Student: The target is a DUF722 domain-containing protein: MYELSNRDLDGIDIELGRYRTIANKIYLRRQELIHNKKHGNETYIRSQGKKVSSPTEDTIIRIEEDLTLRYLEGFKLIVDTLMENLIDTDLVIFKMRFLEAGVTWEDVAEKLSKSTRYINSRRKVIAKRFIELKGY

The starting antibody Fv is: VH: QVQLVQSGAEVKKPGASVKVSCKASGYNFLVYDIHWVRQAPGQGLEWMGYIWFIGGITKYNEKFRGKATMTSDTSASTAYMELSSLRSDDTAVYYCARIENYPSARSYWGQGTTVTVSS VL: DIVMTQSPSTLSASVGDRVTITCKASQDILVYVAWYQQKPGKAPKLLISDAANLESGVPSRFSGSGSGTEFTLTISSLQPDDFATYFCQQYYKTPFTFGQGTKLEIK

The two are predicted to dock like this:
Amino acid sequence: MYELSNRDLDGIDIELGRYRTIANKIYLRRQELIHNKKHGNETYIRSQGKKVSSPTEDTIIRIEEDLTLRYLEGFKLIVDTLMENLIDTDLVIFKMRFLEAGVTWEDVAEKLSKSTRYINSRRKVIAKRFIELKGY
Amino acid sequence: QVQLVQSGAEVKKPGASVKVSCKASGYNFLVYDIHWVRQAPGQGLEWMGYIWFIGGITKYNEKFRGKATMTSDTSASTAYMELSSLRSDDTAVYYCARIENYPSARSYWGQGTTVTVSS
Amino acid sequence: DIVMTQSPSTLSASVGDRVTITCKASQDILVYVAWYQQKPGKAPKLLISDAANLESGVPSRFSGSGSGTEFTLTISSLQPDDFATYFCQQYYKTPFTFGQGTKLEIK
């Protein structure tokens, strides 16, 4: 029905390109939440009527409620699921294009000894599956 | 269950060649690369390269270019690594492994193949 | 090539000790470090990936941390089964490289 434009495909490429560093971003965000690098939490302890939670309970709550971490983990889950659903050559194409730095679609075509027309058709299939998983 | 079974130990003379096999089972062989890693006696681990079964795509550690040749037979679900012009310092245990770092880490290793190069 | 430098090379410890092994990368490799355990005559066994992610079935006394250029493997209470050689491995950029190993020996 609706075909993806070149602009749509370029946007999807940028989005999928974030996957290579997502584990690092998740790790760093969790470390920020564990170490509580902002000053705001100390004011809760000083309030009148004073409920004091344990540092462990506060850390668990911060991690569970953090919208940035939930977004990052959600994105990783979508792309992990995409990779699990891709078969044969499409999975290899995805890994070459998005898991290695600086690899272009033309590089993928050359390495697999395939035409750029063939690779572009598989690019569109991969993009469509990613969009389908995001709709959840 | 994922399993990698390697060929048996080899004793070779200097100048000979050897071909180590690595037969995979229990998974879709076409979509996962096989790595080769060597370990000289009393030494650490050294990554030699990998091969993708689809298209026979290889990547070598430059240290082993010209020494090692990695191939595959997809109909037999088997990866091969051939070492040419063997020298005594090629004496090592050679492992094949399915090492996946994405989407989640998985590591499946063959039992190792001991290659001994002696006169 | 990215050089991975482990310390110490040999570590003597007793059952119940807390031990820490350090791995230093020659450049920023983000979190892309794995830790392996190897016993004599056996293939390496994956313990930790992405610096801190514990592999399924690995005891919780094992933990990892770090990003950038410095990484640690910690065993919180050493057990008899933990005496082995440990390797870090970077997978940020080919050629993938291992640290030289840390032999953990019983005191």

How does it sit?

Tutor: Every structure and binding outcome here is computed rather than measured. H: and L: mark the heavy and light chains, each numbered sequentially; unprefixed residues are the target's.

The site is mostly helical. H:Tyr102 lies against Tyr19, Met83 and Leu99, with H:Pro103 alongside. H:Val31, H:Trp52 and H:Ile57 cover the stretch from Asp88 to Met96, and H:Glu100 forms a salt bridge with Lys95. The light chain gathers around Arg20, Ala23, Asn24 and Tyr27.

Student: H:Ile54 grazes Asp88, Thr89 and Val92, and L:Tyr92 grazes Arg20. Is H:isoleucine 54 to arginine, with L:tyrosine 92 to arginine, likely to strengthen binding?

Tutor: No, it is predicted to weaken it greatly. No reliable pose emerges. Repulsion between L:Arg92 and Arg20 is possible, but either substitution could be responsible.

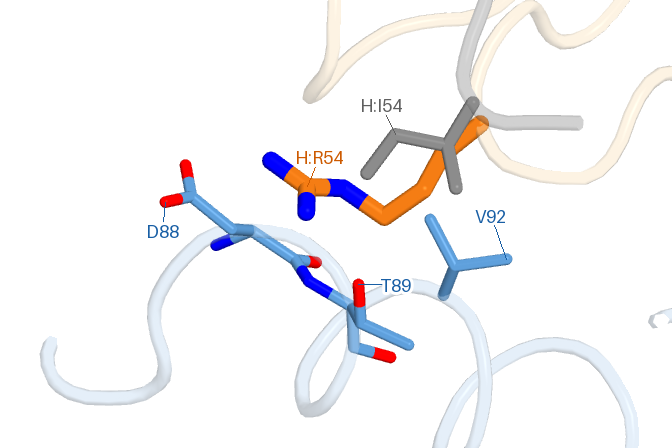
H:isoleucine 54 to arginine, overlaid on the reference pose, with the old side chain gray, the new orange, and target Asp88, Thr89 and Val92 blue. These views use one predicted model apiece and draw its polar contacts as dashes; a bond that most other predictions lack is treated as absent in the text.

Student: H:Tyr50 has no stable contact, while H:Pro103 rests on Asp80 and Met83. H:tyrosine 50 to isoleucine plus H:proline 103 to leucine: gain, loss, or wash?

Tutor: A predicted loss. Leucine keeps proline's partners, but H:Trp52 leaves Val92 and Lys95, and H:Tyr102 trades packing against Tyr19 for a backbone hydrogen bond. Either original residue may help position these aromatics.

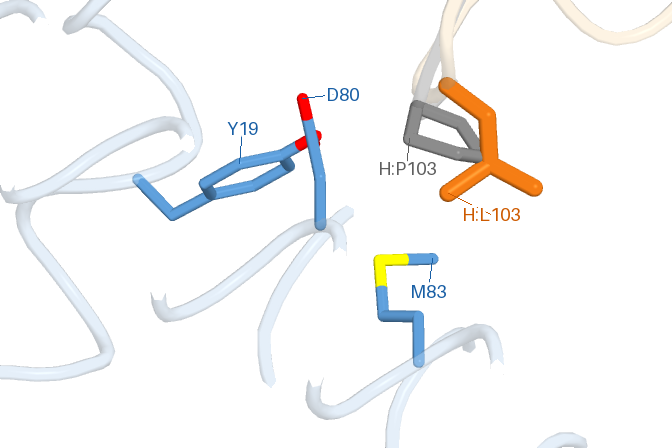
H:proline 103 to leucine, near Tyr19, Asp80 and Met83.

Student: L:Leu30 touches Asn24. Would L:leucine 30 to threonine make binding worse or better?

Tutor: Worse, in the model. Threonine still touches Asn24, so the contacts offer no clear explanation.

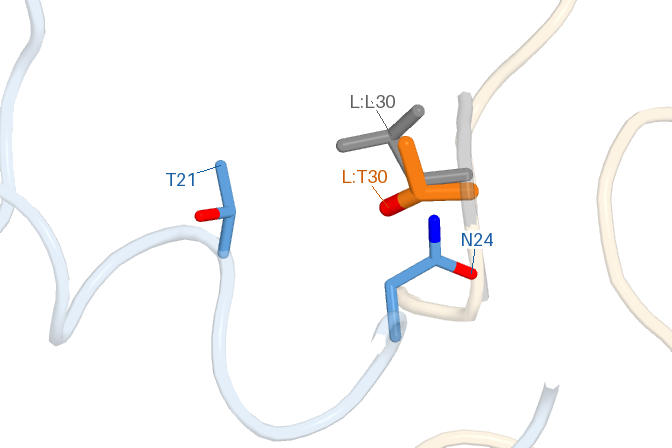
L:leucine 30 to threonine, beside Thr21 and Asn24.

Student: Back at the Asp80 and Met83 contact, does the H:proline 103 to glutamate mutant hold on as well as before?

Tutor: No, it is expected to hold less well. Glutamate keeps Met83 but loses Asp80, perhaps through charge repulsion, although H:Tyr102 gains a backbone hydrogen bond to Tyr19.

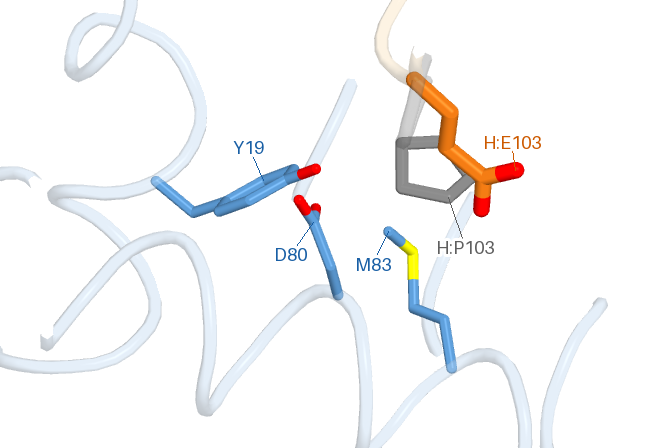
H:proline 103 to glutamate, with Tyr19, Asp80 and Met83.

Student: H:Val31 sits against Asp88 and Leu91, and L:Leu30 against Asn24. Is H:valine 31 to tryptophan with L:leucine 30 to serine better, worse, or the same as the reference, our best design so far?

Tutor: Far worse, by prediction, with no dependable pose. Tryptophan may be too bulky, or serine may give up useful hydrophobic surface.

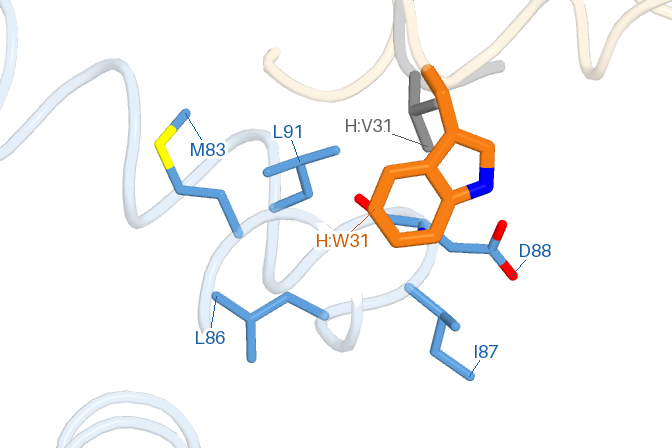
H:valine 31 to tryptophan, overlaid on the reference pose near Asp88 and Leu91.

Student: H:Asn28 brushes Asp88, and H:Trp52 lies on Val92 and Lys95. Is H:asparagine 28 to arginine with H:tryptophan 52 to aspartate likely to strengthen binding?

Tutor: No, weaker binding is predicted. Arginine makes a salt bridge to Asp88 and a hydrogen bond to Leu86's backbone, and H:Val31's backbone bonds to Lys95. But aspartate only skims Met96, which H:Ile57 releases. The lost hydrophobic packing probably outweighs the polar gains.

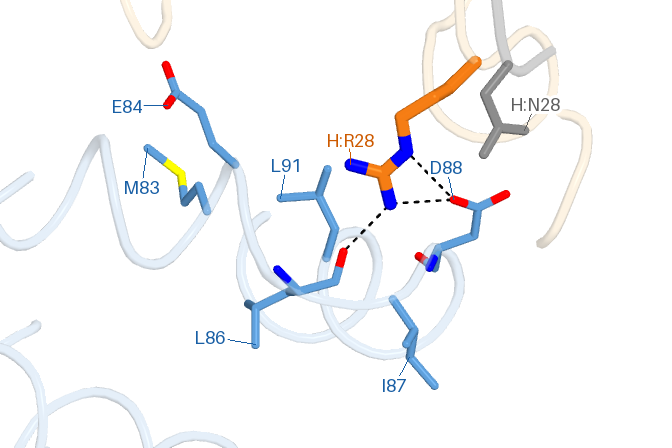
H:asparagine 28 to arginine, near Leu86 and Asp88.

Student: H:Ile57 contacts Met96, and L:Leu30 contacts Asn24. Quick check on H:isoleucine 57 to leucine plus L:leucine 30 to aspartate: gain, loss, or wash?

Tutor: A large computed loss, without a trustworthy pose. That fits L:Leu30 tolerating polar replacements poorly, though the heavy-chain substitution may contribute.

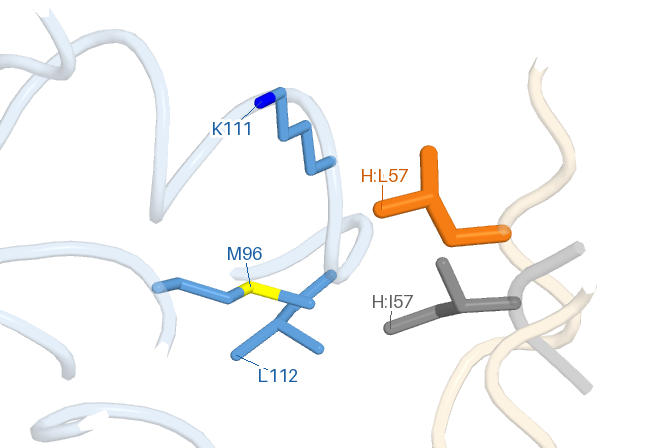
H:isoleucine 57 to leucine, with Met96, Lys111 and Leu112.

Student: H:Tyr102 meets Tyr19, Met83 and Leu99, and H:Pro103 meets Asp80 and Met83. Would H:tyrosine 102 to tryptophan with H:proline 103 to arginine be worse or better?

Tutor: Neither, as modelled, so the reference stays. Tryptophan keeps Met83 and Leu99 but loses Tyr19, while arginine exchanges proline's contacts for a salt bridge with Glu84. Gains and losses may roughly cancel.

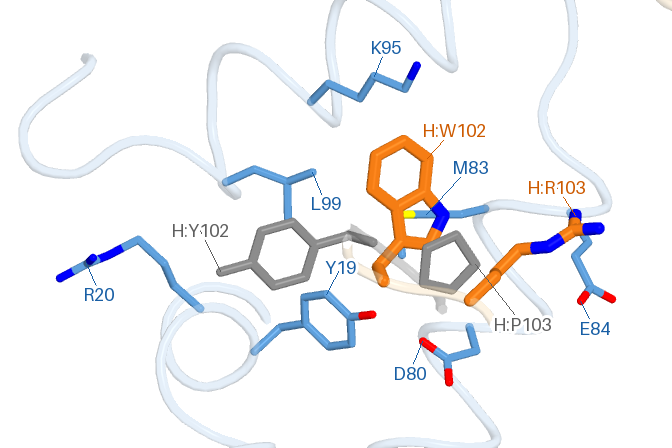
H:tyrosine 102 to tryptophan and H:proline 103 to arginine, among Tyr19, Met83, Glu84 and Leu99.

Student: H:Asn28 only just reaches Asp88. Does the H:asparagine 28 to isoleucine mutant hold on as well?

Tutor: No, its predicted hold is weaker. Isoleucine finds no lasting contact, and the pose shifts. A hydrophobic group may be ill suited beside that acid.

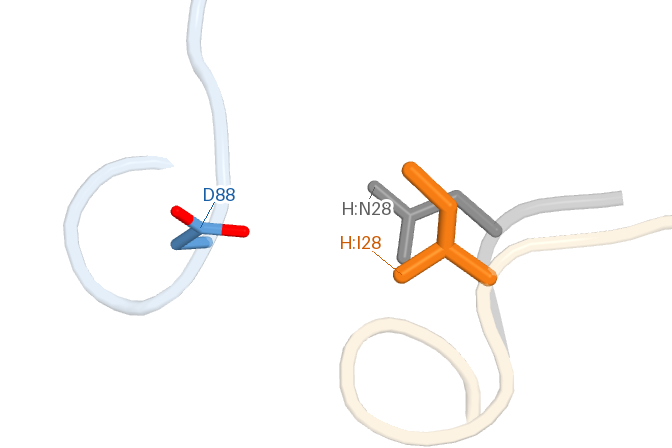
H:asparagine 28 to isoleucine, beside Asp88.

Student: H:Ile57 leans on Met96. Is H:isoleucine 57 to alanine better, worse, or the same as the reference?

Tutor: Better, by prediction, and it becomes the reference. Alanine sits against Lys111, while H:Val31 gains contact with Val92 and a backbone hydrogen bond to Lys95. A smaller side chain may let the heavy chain settle closer.

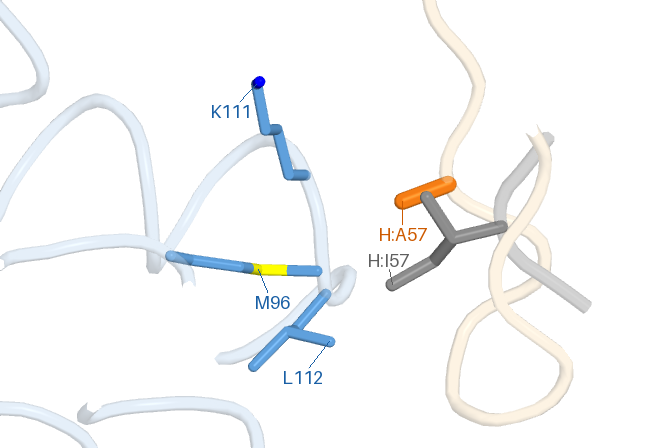
H:isoleucine 57 to alanine, with Met96, Lys111 and Leu112.

Student: H:Gly55 lightly touches Lys111 and Leu112. Is H:glycine 55 to glutamate likely to strengthen binding?

Tutor: No, it is expected to weaken it sharply. Glutamate meets Leu112 and H:Ile54 meets Val92, but the contacts just gained by H:Ala57 and H:Val31 vanish. A side chain here may disturb the loop's fit.

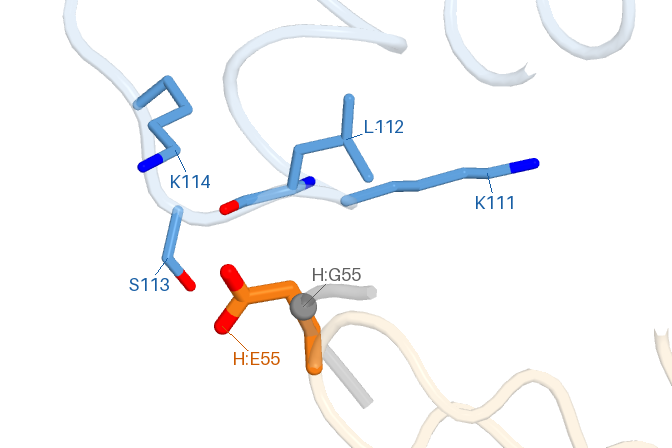
H:glycine 55 to glutamate, near Lys111 and Leu112.

Student: L:Tyr32 hydrogen-bonds to Arg20's backbone, and L:Lys93 has no consistent partner. L:tyrosine 32 to glutamine plus L:lysine 93 to asparagine: gain, loss, or wash?

Tutor: A predicted gain, so both join the reference. Glutamine merely brushes Arg20, and asparagine brushes Ala101. However, L:Ser67 gains a hydrogen bond to Asn24, and H:Pro103 renews its contact with Met83. The benefit may be indirect, and neither substitution can be credited alone.

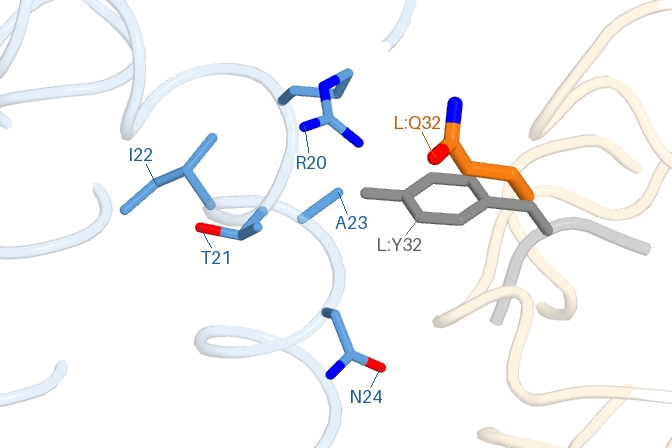
L:tyrosine 32 to glutamine, near Arg20 and Asn24.

Student: H:Gly55 skims Lys111 and Leu112, while L:Val31 nestles against Ala23, Asn24 and Tyr27. Would H:glycine 55 to phenylalanine with L:valine 31 to aspartate make binding worse or better?

Tutor: Far worse in the model, with no convincing pose. Phenylalanine may crowd the loop, or aspartate may pay a penalty for burying its charge.

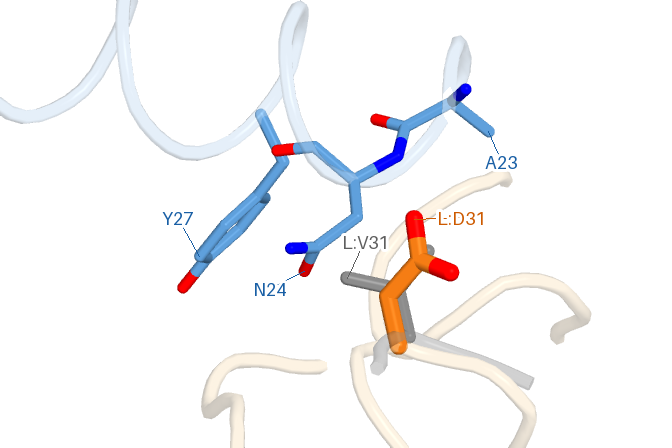
L:valine 31 to aspartate, overlaid on the reference pose by Ala23, Asn24 and Tyr27.

Student: With only H:glycine 55 to aspartate, at that same edge by Lys111 and Leu112, does the mutant hold on as well?

Tutor: No, it is predicted to hold far less well. Aspartate contacts Leu112, H:Ile54 reaches Thr89, and L:Tyr92 and L:Asn93 engage Arg20. Those additions don't explain the loss. Perhaps the loop needs a backbone shape that only glycine adopts easily.

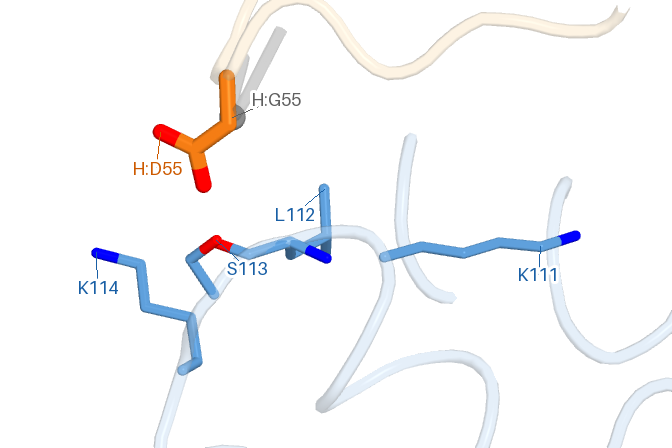
H:glycine 55 to aspartate, near Lys111 and Leu112.

Student: Which design comes out best?

Tutor: The one combining H:isoleucine 57 to alanine, L:tyrosine 32 to glutamine and L:lysine 93 to asparagine. It is predicted to be far better than the start, with a confidently modelled interface: VH: QVQLVQSGAEVKKPGASVKVSCKASGYNFLVYDIHWVRQAPGQGLEWMGYIWFIGGATKYNEKFRGKATMTSDTSASTAYMELSSLRSDDTAVYYCARIENYPSARSYWGQGTTVTVSS VL: DIVMTQSPSTLSASVGDRVTITCKASQDILVQVAWYQQKPGKAPKLLISDAANLESGVPSRFSGSGSGTEFTLTISSLQPDDFATYFCQQYYNTPFTFGQGTKLEIK

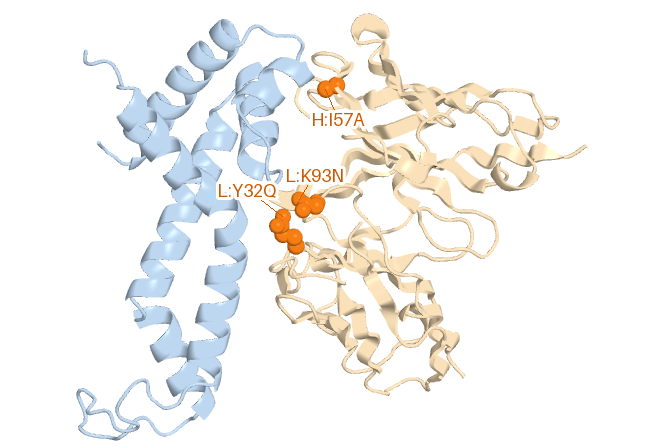
The final complex, with the target pale blue, the binder pale orange, and substituted side chains as orange spheres.

Student: What does this target want from a binder?

Tutor: The predictions favor hydrophobic and aromatic packing along its helices: H:Trp52 on Val92, Lys95 and Met96, H:Tyr102 on Tyr19 and Leu99, and H:Pro103 on Asp80 and Met83. Compact H:Val31 suits Leu91 and Val92, while aliphatic L:Leu30 and L:Val31 cover the surface around Asn24. Hydrogen bonds complete the fit, from H:Tyr50 to the target's Glu100, L:Ser67 to Asn24, and the backbones of H:Val31 and L:Gly66 to Lys95 and Tyr27 respectively.

They also favor small residues near Lys111 and Leu112, namely H:Gly55 and H:Ala57, and the neutral polar pair L:Gln32 and L:Asn93. They argue against replacing H:Gly55, making L:Leu30 polar, making H:Asn28 hydrophobic, or putting an acid beside Asp80. Less certainly, since these substitutions come in pairs, they discourage charges in place of H:Trp52 or L:Val31.